# Side-chain replacements in a minibinder to a Streptomyces bacteriocin

## The starting interface

The starting design was a 74-residue, three-helix minibinder set against a lactococcin 972 family bacteriocin from Streptomyces, or possibly one domain of it.

Target: MTFRTDASTGSFGAQSQACISPSTGGTWCYGWYPKEVSPGVVHKYCYSNYYQGTRGHSSTVKLAGNTRRAWAAAGGTTNANLTAGLAYTCSTYYSVD

Starting design: MSDEELKLLYKKYAKEYLRISKENKGKSTLSSSTQKRMQELLQKMEALEEEMIARAKQRGLSEEEAEEAAEAAA

Co-folded model of the target and the binder:
């Protein structure tokens, strides 16, 4: 797995599932798990979820050449996710405005 | 461990994770031992994924090429 963080705010880690309390505040939960998307077909569900109570913020996932970003104002939780083949690497990010 | 053994073990852990998930479908809570086992399976898969990518990079593949090769073999 490859982790990247927003250079202005994040921390780096290589984990399949984790929740941390970033120095920017809030709670960032990220990771992946196997998911059966149809009978006999197993993919990877990759997610980046970020609650931030005081600032506008976003979370991002990259998987299999695709990127998904979600933004929310203070007090919201962003949910960004992608699903693709099991062997692709899930990359997750967060940021504050 | 050989490349073939890595790939087989990766698939084995994914199948076990899904078996446990299916056996517990619909439950409102999971026991702490079940949660721990599922987390351990994901961590083992992560380590195998990292090793497969590292080996491909040693052979001169980019990270993207390594991912495509690993996906094609899976």

All structures and binding effects described here were computed, not measured in a laboratory.

Helix 1 lay across target Y33, P34, V42 and L86. Helix 2 met target W32 and P34 and formed a salt bridge with target K44, while helix 3 followed the target's G85–T89 loop. Each candidate was built on, and compared with, the working design, the best found up to that point. All replacements were made in the binder.

## Helices 2 and 3 along the target loop

The first candidate combined E49K and E68V. E49 had paired with target K44 and hydrogen-bonded to T89, while E68 grazed target Y88. Predicted binding was much weaker. The binder shifted, with K49 against target A87 and V68 against Y88. Lysine may have been unwelcome near the target's positively charged K44.

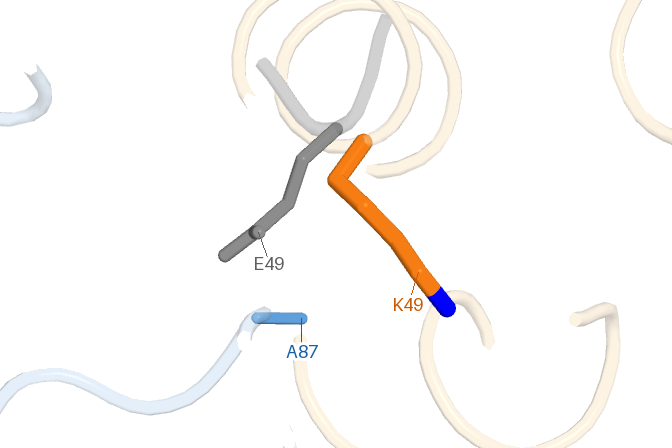
E49K near target A87, with the old side chain gray, the new one orange and target residues blue. The close-ups each come from a single predicted structure, whose polar contacts are dashed; some don't hold up in repeat predictions, and the text doesn't count them.

E49K was next joined by E46D and E50Q. E46 had hydrogen-bonded to target W32 and the M1 backbone, and E50 lightly touched target M1 and A14. The modelled interaction became far weaker. No reliable placement emerged, and the recurrence of K49 made it a suspect.

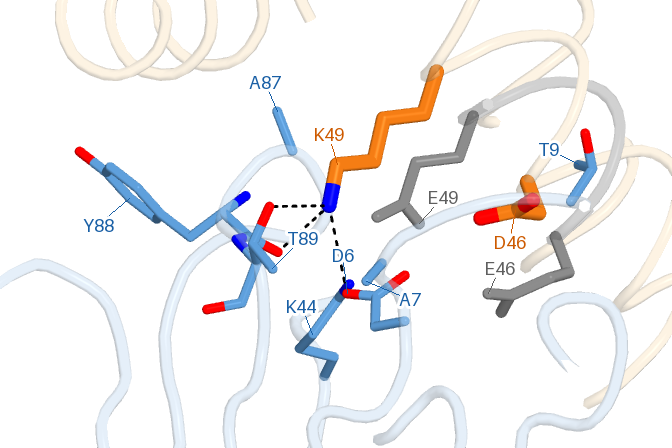
E49K and E46D, with target residues including K44, A87 and T89.

A14V and E71D altered an alanine resting on target P34 and a glutamate that lay against target G85 and Y88, bonding to the L86 and A87 backbone. The pair was predicted to stabilize the complex and entered the working design. In a shifted pose, V14 reached target L86, and D71 kept the G85 and Y88 contacts and the L86 bond. Binder L42 gained target W32 as M45 lost L86. Either valine's extra bulk or the shorter acid could have improved the fit.

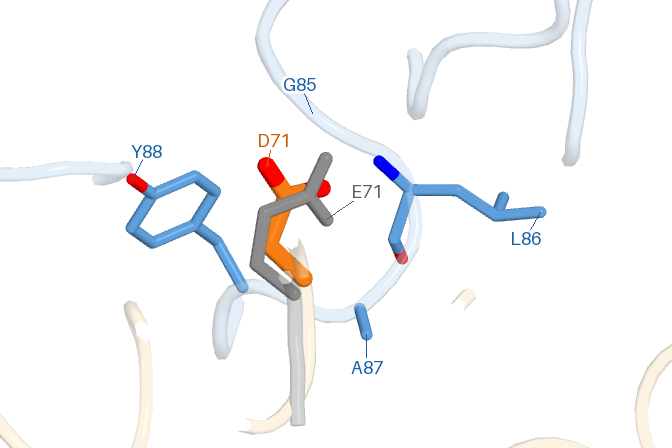
E71D beside target G85, L86, A87 and Y88.

E67A and E68S shortened two glutamates lying on target Y88, the first also hydrogen-bonded to T89. This candidate was much less likely to bind, by the model. Its position was uncertain, possibly because the small side chains no longer supported the loop.

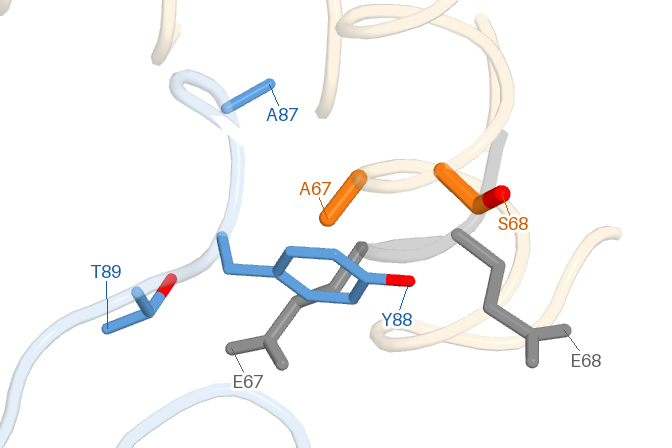
E67A and E68S with target A87, Y88 and T89.

## Helices 1 and 2 against the target strands

Y10F and V14I changed two residues touching target L86, with Y10 also bonding to its backbone. They were predicted to be strongly deleterious. Both new side chains still met L86, and I14 also reached target V42. The hydroxyl bond was gone and isoleucine may have crowded the site, but the contacts did not clearly explain so large a loss.

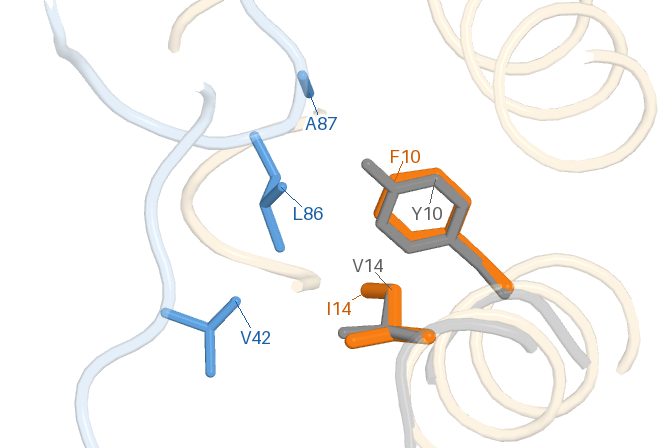
V14I and Y10F near target V42, L86 and A87.

E49Q and E50Q neutralized two acids. E49 had touched target W32 and A87 and paired with K44, whereas E50 only skirted target M1 and T2. Predicted binding was weaker. The binder moved, and Q49 hydrogen-bonded to target K44 and the A87 backbone while Q50 brushed T89. With Q49 still engaged, the loss may have come from position 50 or the reduced negative charge.

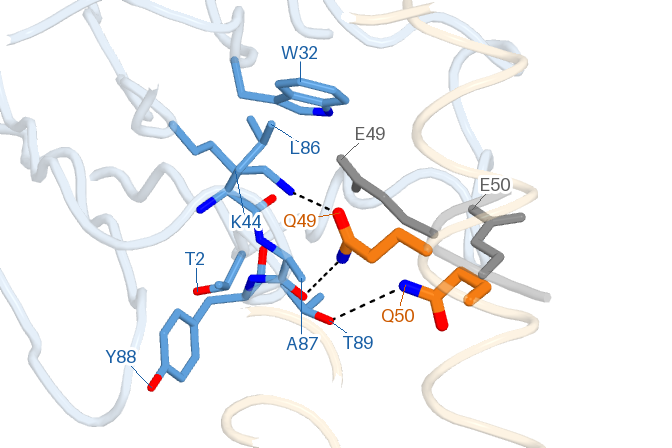
E49Q and E50Q, with target residues including W32, K44, A87 and T89.

The next candidate carried K22R, L42Q and A70G. K22 had paired with target E36, L42 nestled among target S16, W32, Y33 and P34, and A70 grazed target A87. The set was predicted to destabilize the complex greatly. R22 kept the salt bridge and G70 the faint contact, but Q42 held only target W32, bonding to its backbone. A polar amide probably covered this patch poorly, and glycine may have loosened helix 3.

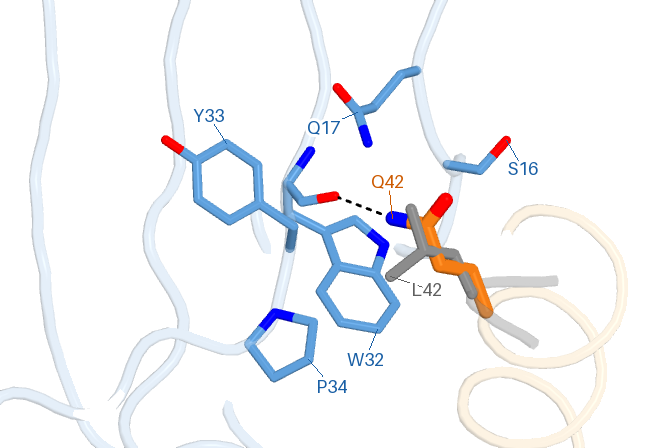
L42Q among target S16, Q17, W32, Y33 and P34.

E46S and E49D shortened E46, then bonded to the target M1 backbone, and E49, the partner of target K44. The modelled interaction weakened sharply. In a shifted pose, S46 scarcely reached target W32, D49 touched only A87, and binder M45 left W32. Losing the salt bridge without a firm new contact at 46 was a plausible cause.

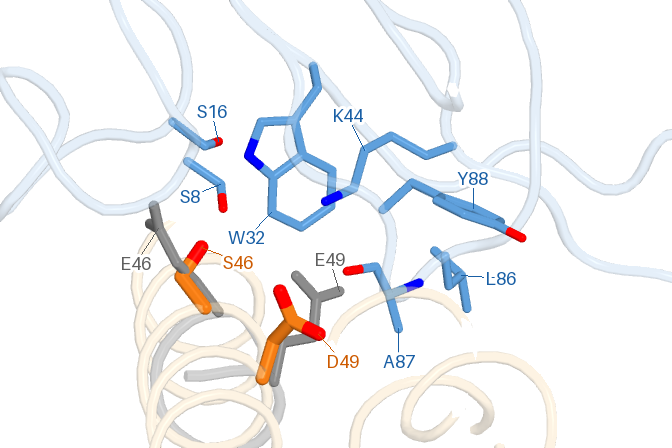
E49D and E46S, with target residues including S16, W32, K44 and A87.

## The binder's C-terminus

K57R and A74L concerned a lysine with no persistent target contact and a terminal alanine just touching target A87. Predicted binding was stronger, and both were carried forward. R57 remained out of contact, L74 lightly touched target L86 and A87, and binder E67 gained a bond to the T89 backbone. Leucine may have extended the nonpolar cover, though such faint contacts explained little.

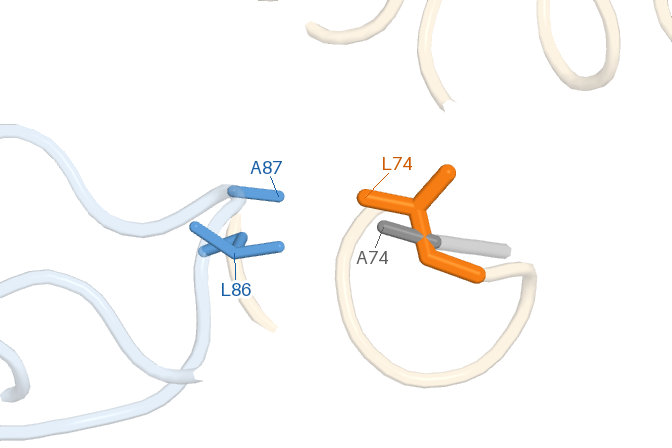
A74L beside target L86 and A87.

D71A and L74A trimmed the aspartate lying along target G85, L86 and Y88 and the leucine at the edge of L86 and A87. By the model, binding became far less likely. The binder sat differently, and neither alanine kept a lasting contact. Since earlier working designs had tolerated A74, losing D71 probably mattered more.

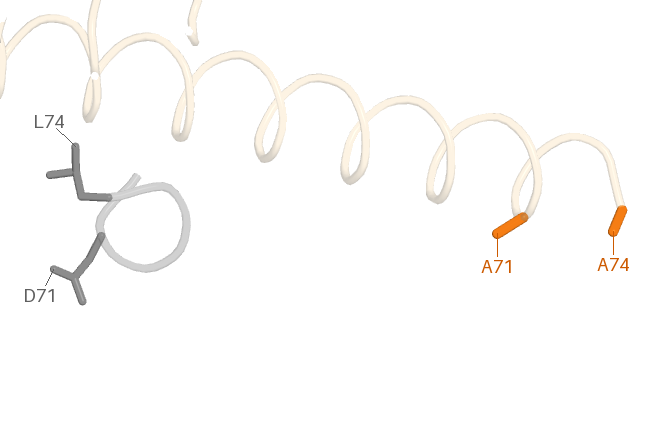
D71A and L74A, with no target residue near enough to be drawn.

## The helix 2 face and its neighbours

E46D and E49D shortened two acids that now formed salt bridges with target R4, E49 also contacting K44 and W32. The change was predicted to be neutral and was not kept. D46 lay against target W32 and hydrogen-bonded to it and S16, while D49 touched A87. The bonds from D46, which S46 had lacked, may have offset the lost salt bridges.

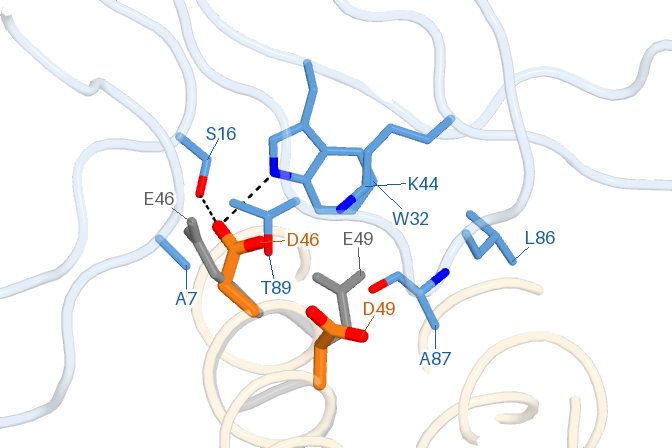
E46D and E49D, with target residues including S16, W32, K44 and A87.

L42Y and E46R enlarged the leucine on target S16 and W32–P34 and reversed the charge facing target R4. Predicted binding was much weaker. In a different pose, Y42 hydrogen-bonded to target K44, and R46 paired with target D6 but also approached the like-charged K44. Added bulk or reversed charge may have displaced the helix, and the new bonds evidently did not compensate.

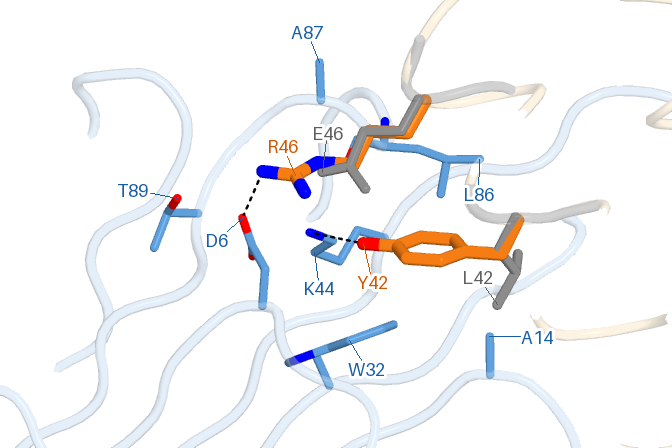
L42Y and E46R, with target residues including D6, W32, K44 and L86.

Q39T and D71V replaced a glutamine skimming target Q15–Q17 and the aspartate bonded to the target L86 backbone. They were predicted to destabilize the complex severely. T39 made no consistent contact, and V71 rested on target A87 and Y88. Valine cannot hydrogen-bond through its side chain, which may have suited this exposed backbone poorly.

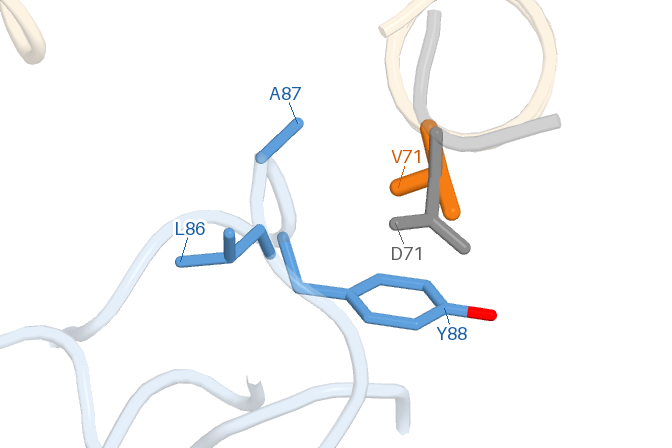
D71V beside target L86, A87 and Y88.

Y10I and Y17L exchanged the tyrosines lying on target L86 and on target Y33 and P34, respectively. The modelled interaction was far weaker. The binder could not be placed with confidence, suggesting that at least one flat ring was important for seating helix 1.

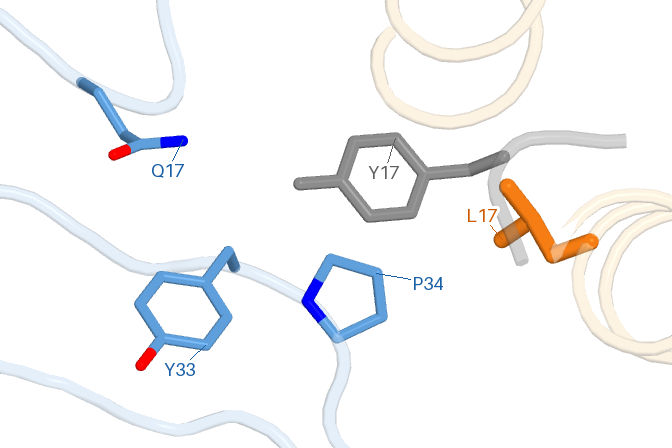
Y17L with target Q17, Y33 and P34.

L42F and E50L altered the leucine by target W32 and an acid paired with target R4. This candidate was much less likely to bind, according to the model. The binder adopted another pose, with F42 on target G13, A14, W32, P34 and L86, and L50 on A87. As with tyrosine, a ring at 42 may have been too large for the original seat, although a salt bridge was also lost.

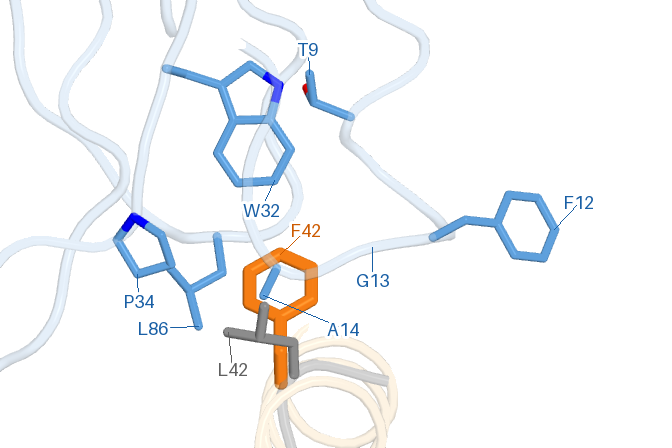
L42F, with target residues including G13, A14, W32, P34 and L86.

Y17S and E46H removed the ring on target Y33 and P34 and the acid facing target R4. The pair was predicted to be highly deleterious. S17 only grazed target P34, H46 hardly reached T9, and binder V14 lost L86. Serine presumably could not reproduce the ring's broad contact, and histidine supplied no salt bridge.

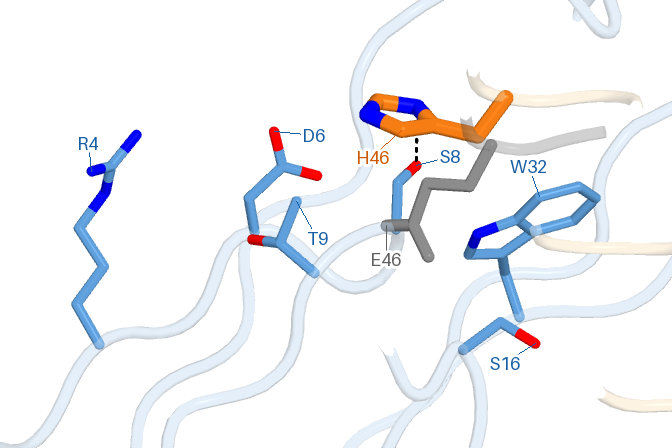
E46H, with target residues including R4, T9, S16 and W32.

## Contacts across the three helices

K22R and E68D were conservative replacements of the lysine paired with target E36 and the glutamate at the edge of target Y88. Predicted binding was essentially unchanged, and the working design stood. As the binder shifted, R22 disengaged and D68 hydrogen-bonded to target Y88. Binder L42 lost target P34, and D71 lost G85 and its L86 bond. Gains and losses may have balanced, and that bond was apparently not indispensable.

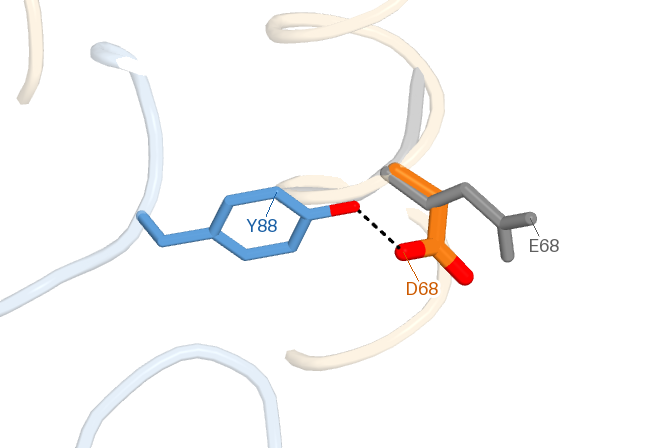
E68D beside target Y88.

L18Y and E50Q changed a leucine on target V42 and the glutamate bridging to target R4. The modelled interaction became much weaker. The binder lay differently, with Y18 against target E36 and Q50 against A87. Tyrosine may have outgrown the space by V42, but every candidate lacking E50 had also fared poorly.

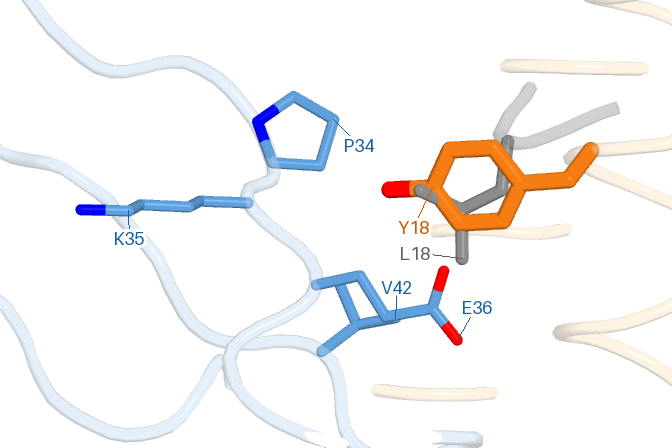
L18Y among target P34, K35, E36 and V42.

Y10F, E46D and E49Q together removed the hydroxyl bonded to the target L86 backbone and altered the acids paired with target R4 and, for E49, K44. They were predicted to be beneficial and were kept. F10 stayed on target L86, and D46 bonded to S16 and W32. Q49 bonded to target K44, T89 and the A87 and Y88 backbone. Binder L18 gained target P34 as L42 lost it. An amide both donates and accepts hydrogen bonds, which may have let Q49 link strand and loop. Each replacement had appeared in a weaker candidate, so their value probably depended on context.

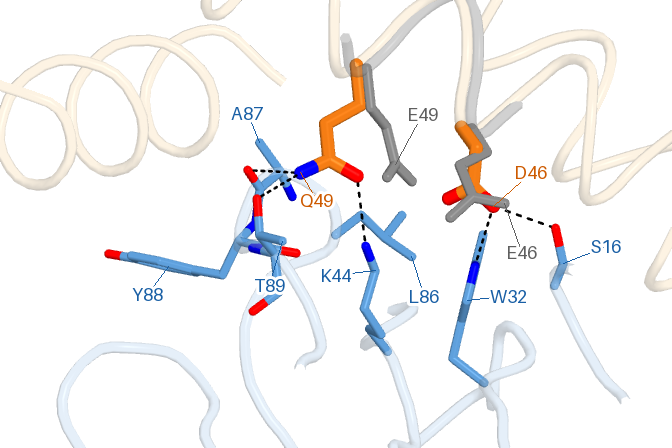
E49Q and E46D, with target residues including S16, W32, K44 and A87–T89.

## What the target favors

The last candidate was the best overall, with a confidently modelled interface and much stronger predicted binding than the start. It carried Y10F, A14V, E46D, E49Q, K57R, E71D and A74L.

Final design: MSDEELKLLFKKYVKEYLRISKENKGKSTLSSSTQKRMQELLQKMDALQEEMIARARQRGLSEEEAEEAADAAL

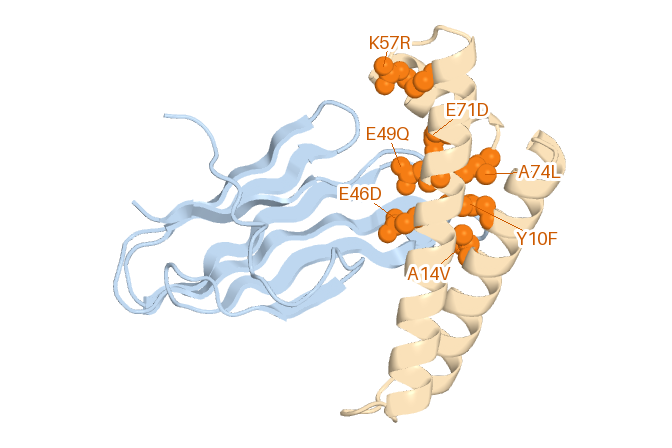
The final complex, with the target pale blue, the binder pale orange and side chains differing from the start as orange spheres.

The predictions favored nonpolar cover of target W32, Y33, P34, V42 and L86. In the binder, this meant aromatic rings at 10 and 17, valine at 14, leucines at 18 and 42, and M45.

Around that patch, they favored hydrogen-bonding side chains of suitable reach: binder D46 for target S16 and W32, Q49 for target K44 and A87–T89, Q39 for the target Q17 backbone, and acids at 67 and 71 along the target loop. Retaining E50 was also favored.

The predictions disfavored positive charge at binder 46 or 49, rings at 18 or 42, glutamine at 42, loss of the ring at 17, and small nonpolar residues at 67 or 71. Because replacements were always made in groups, these single-position preferences remained inferences.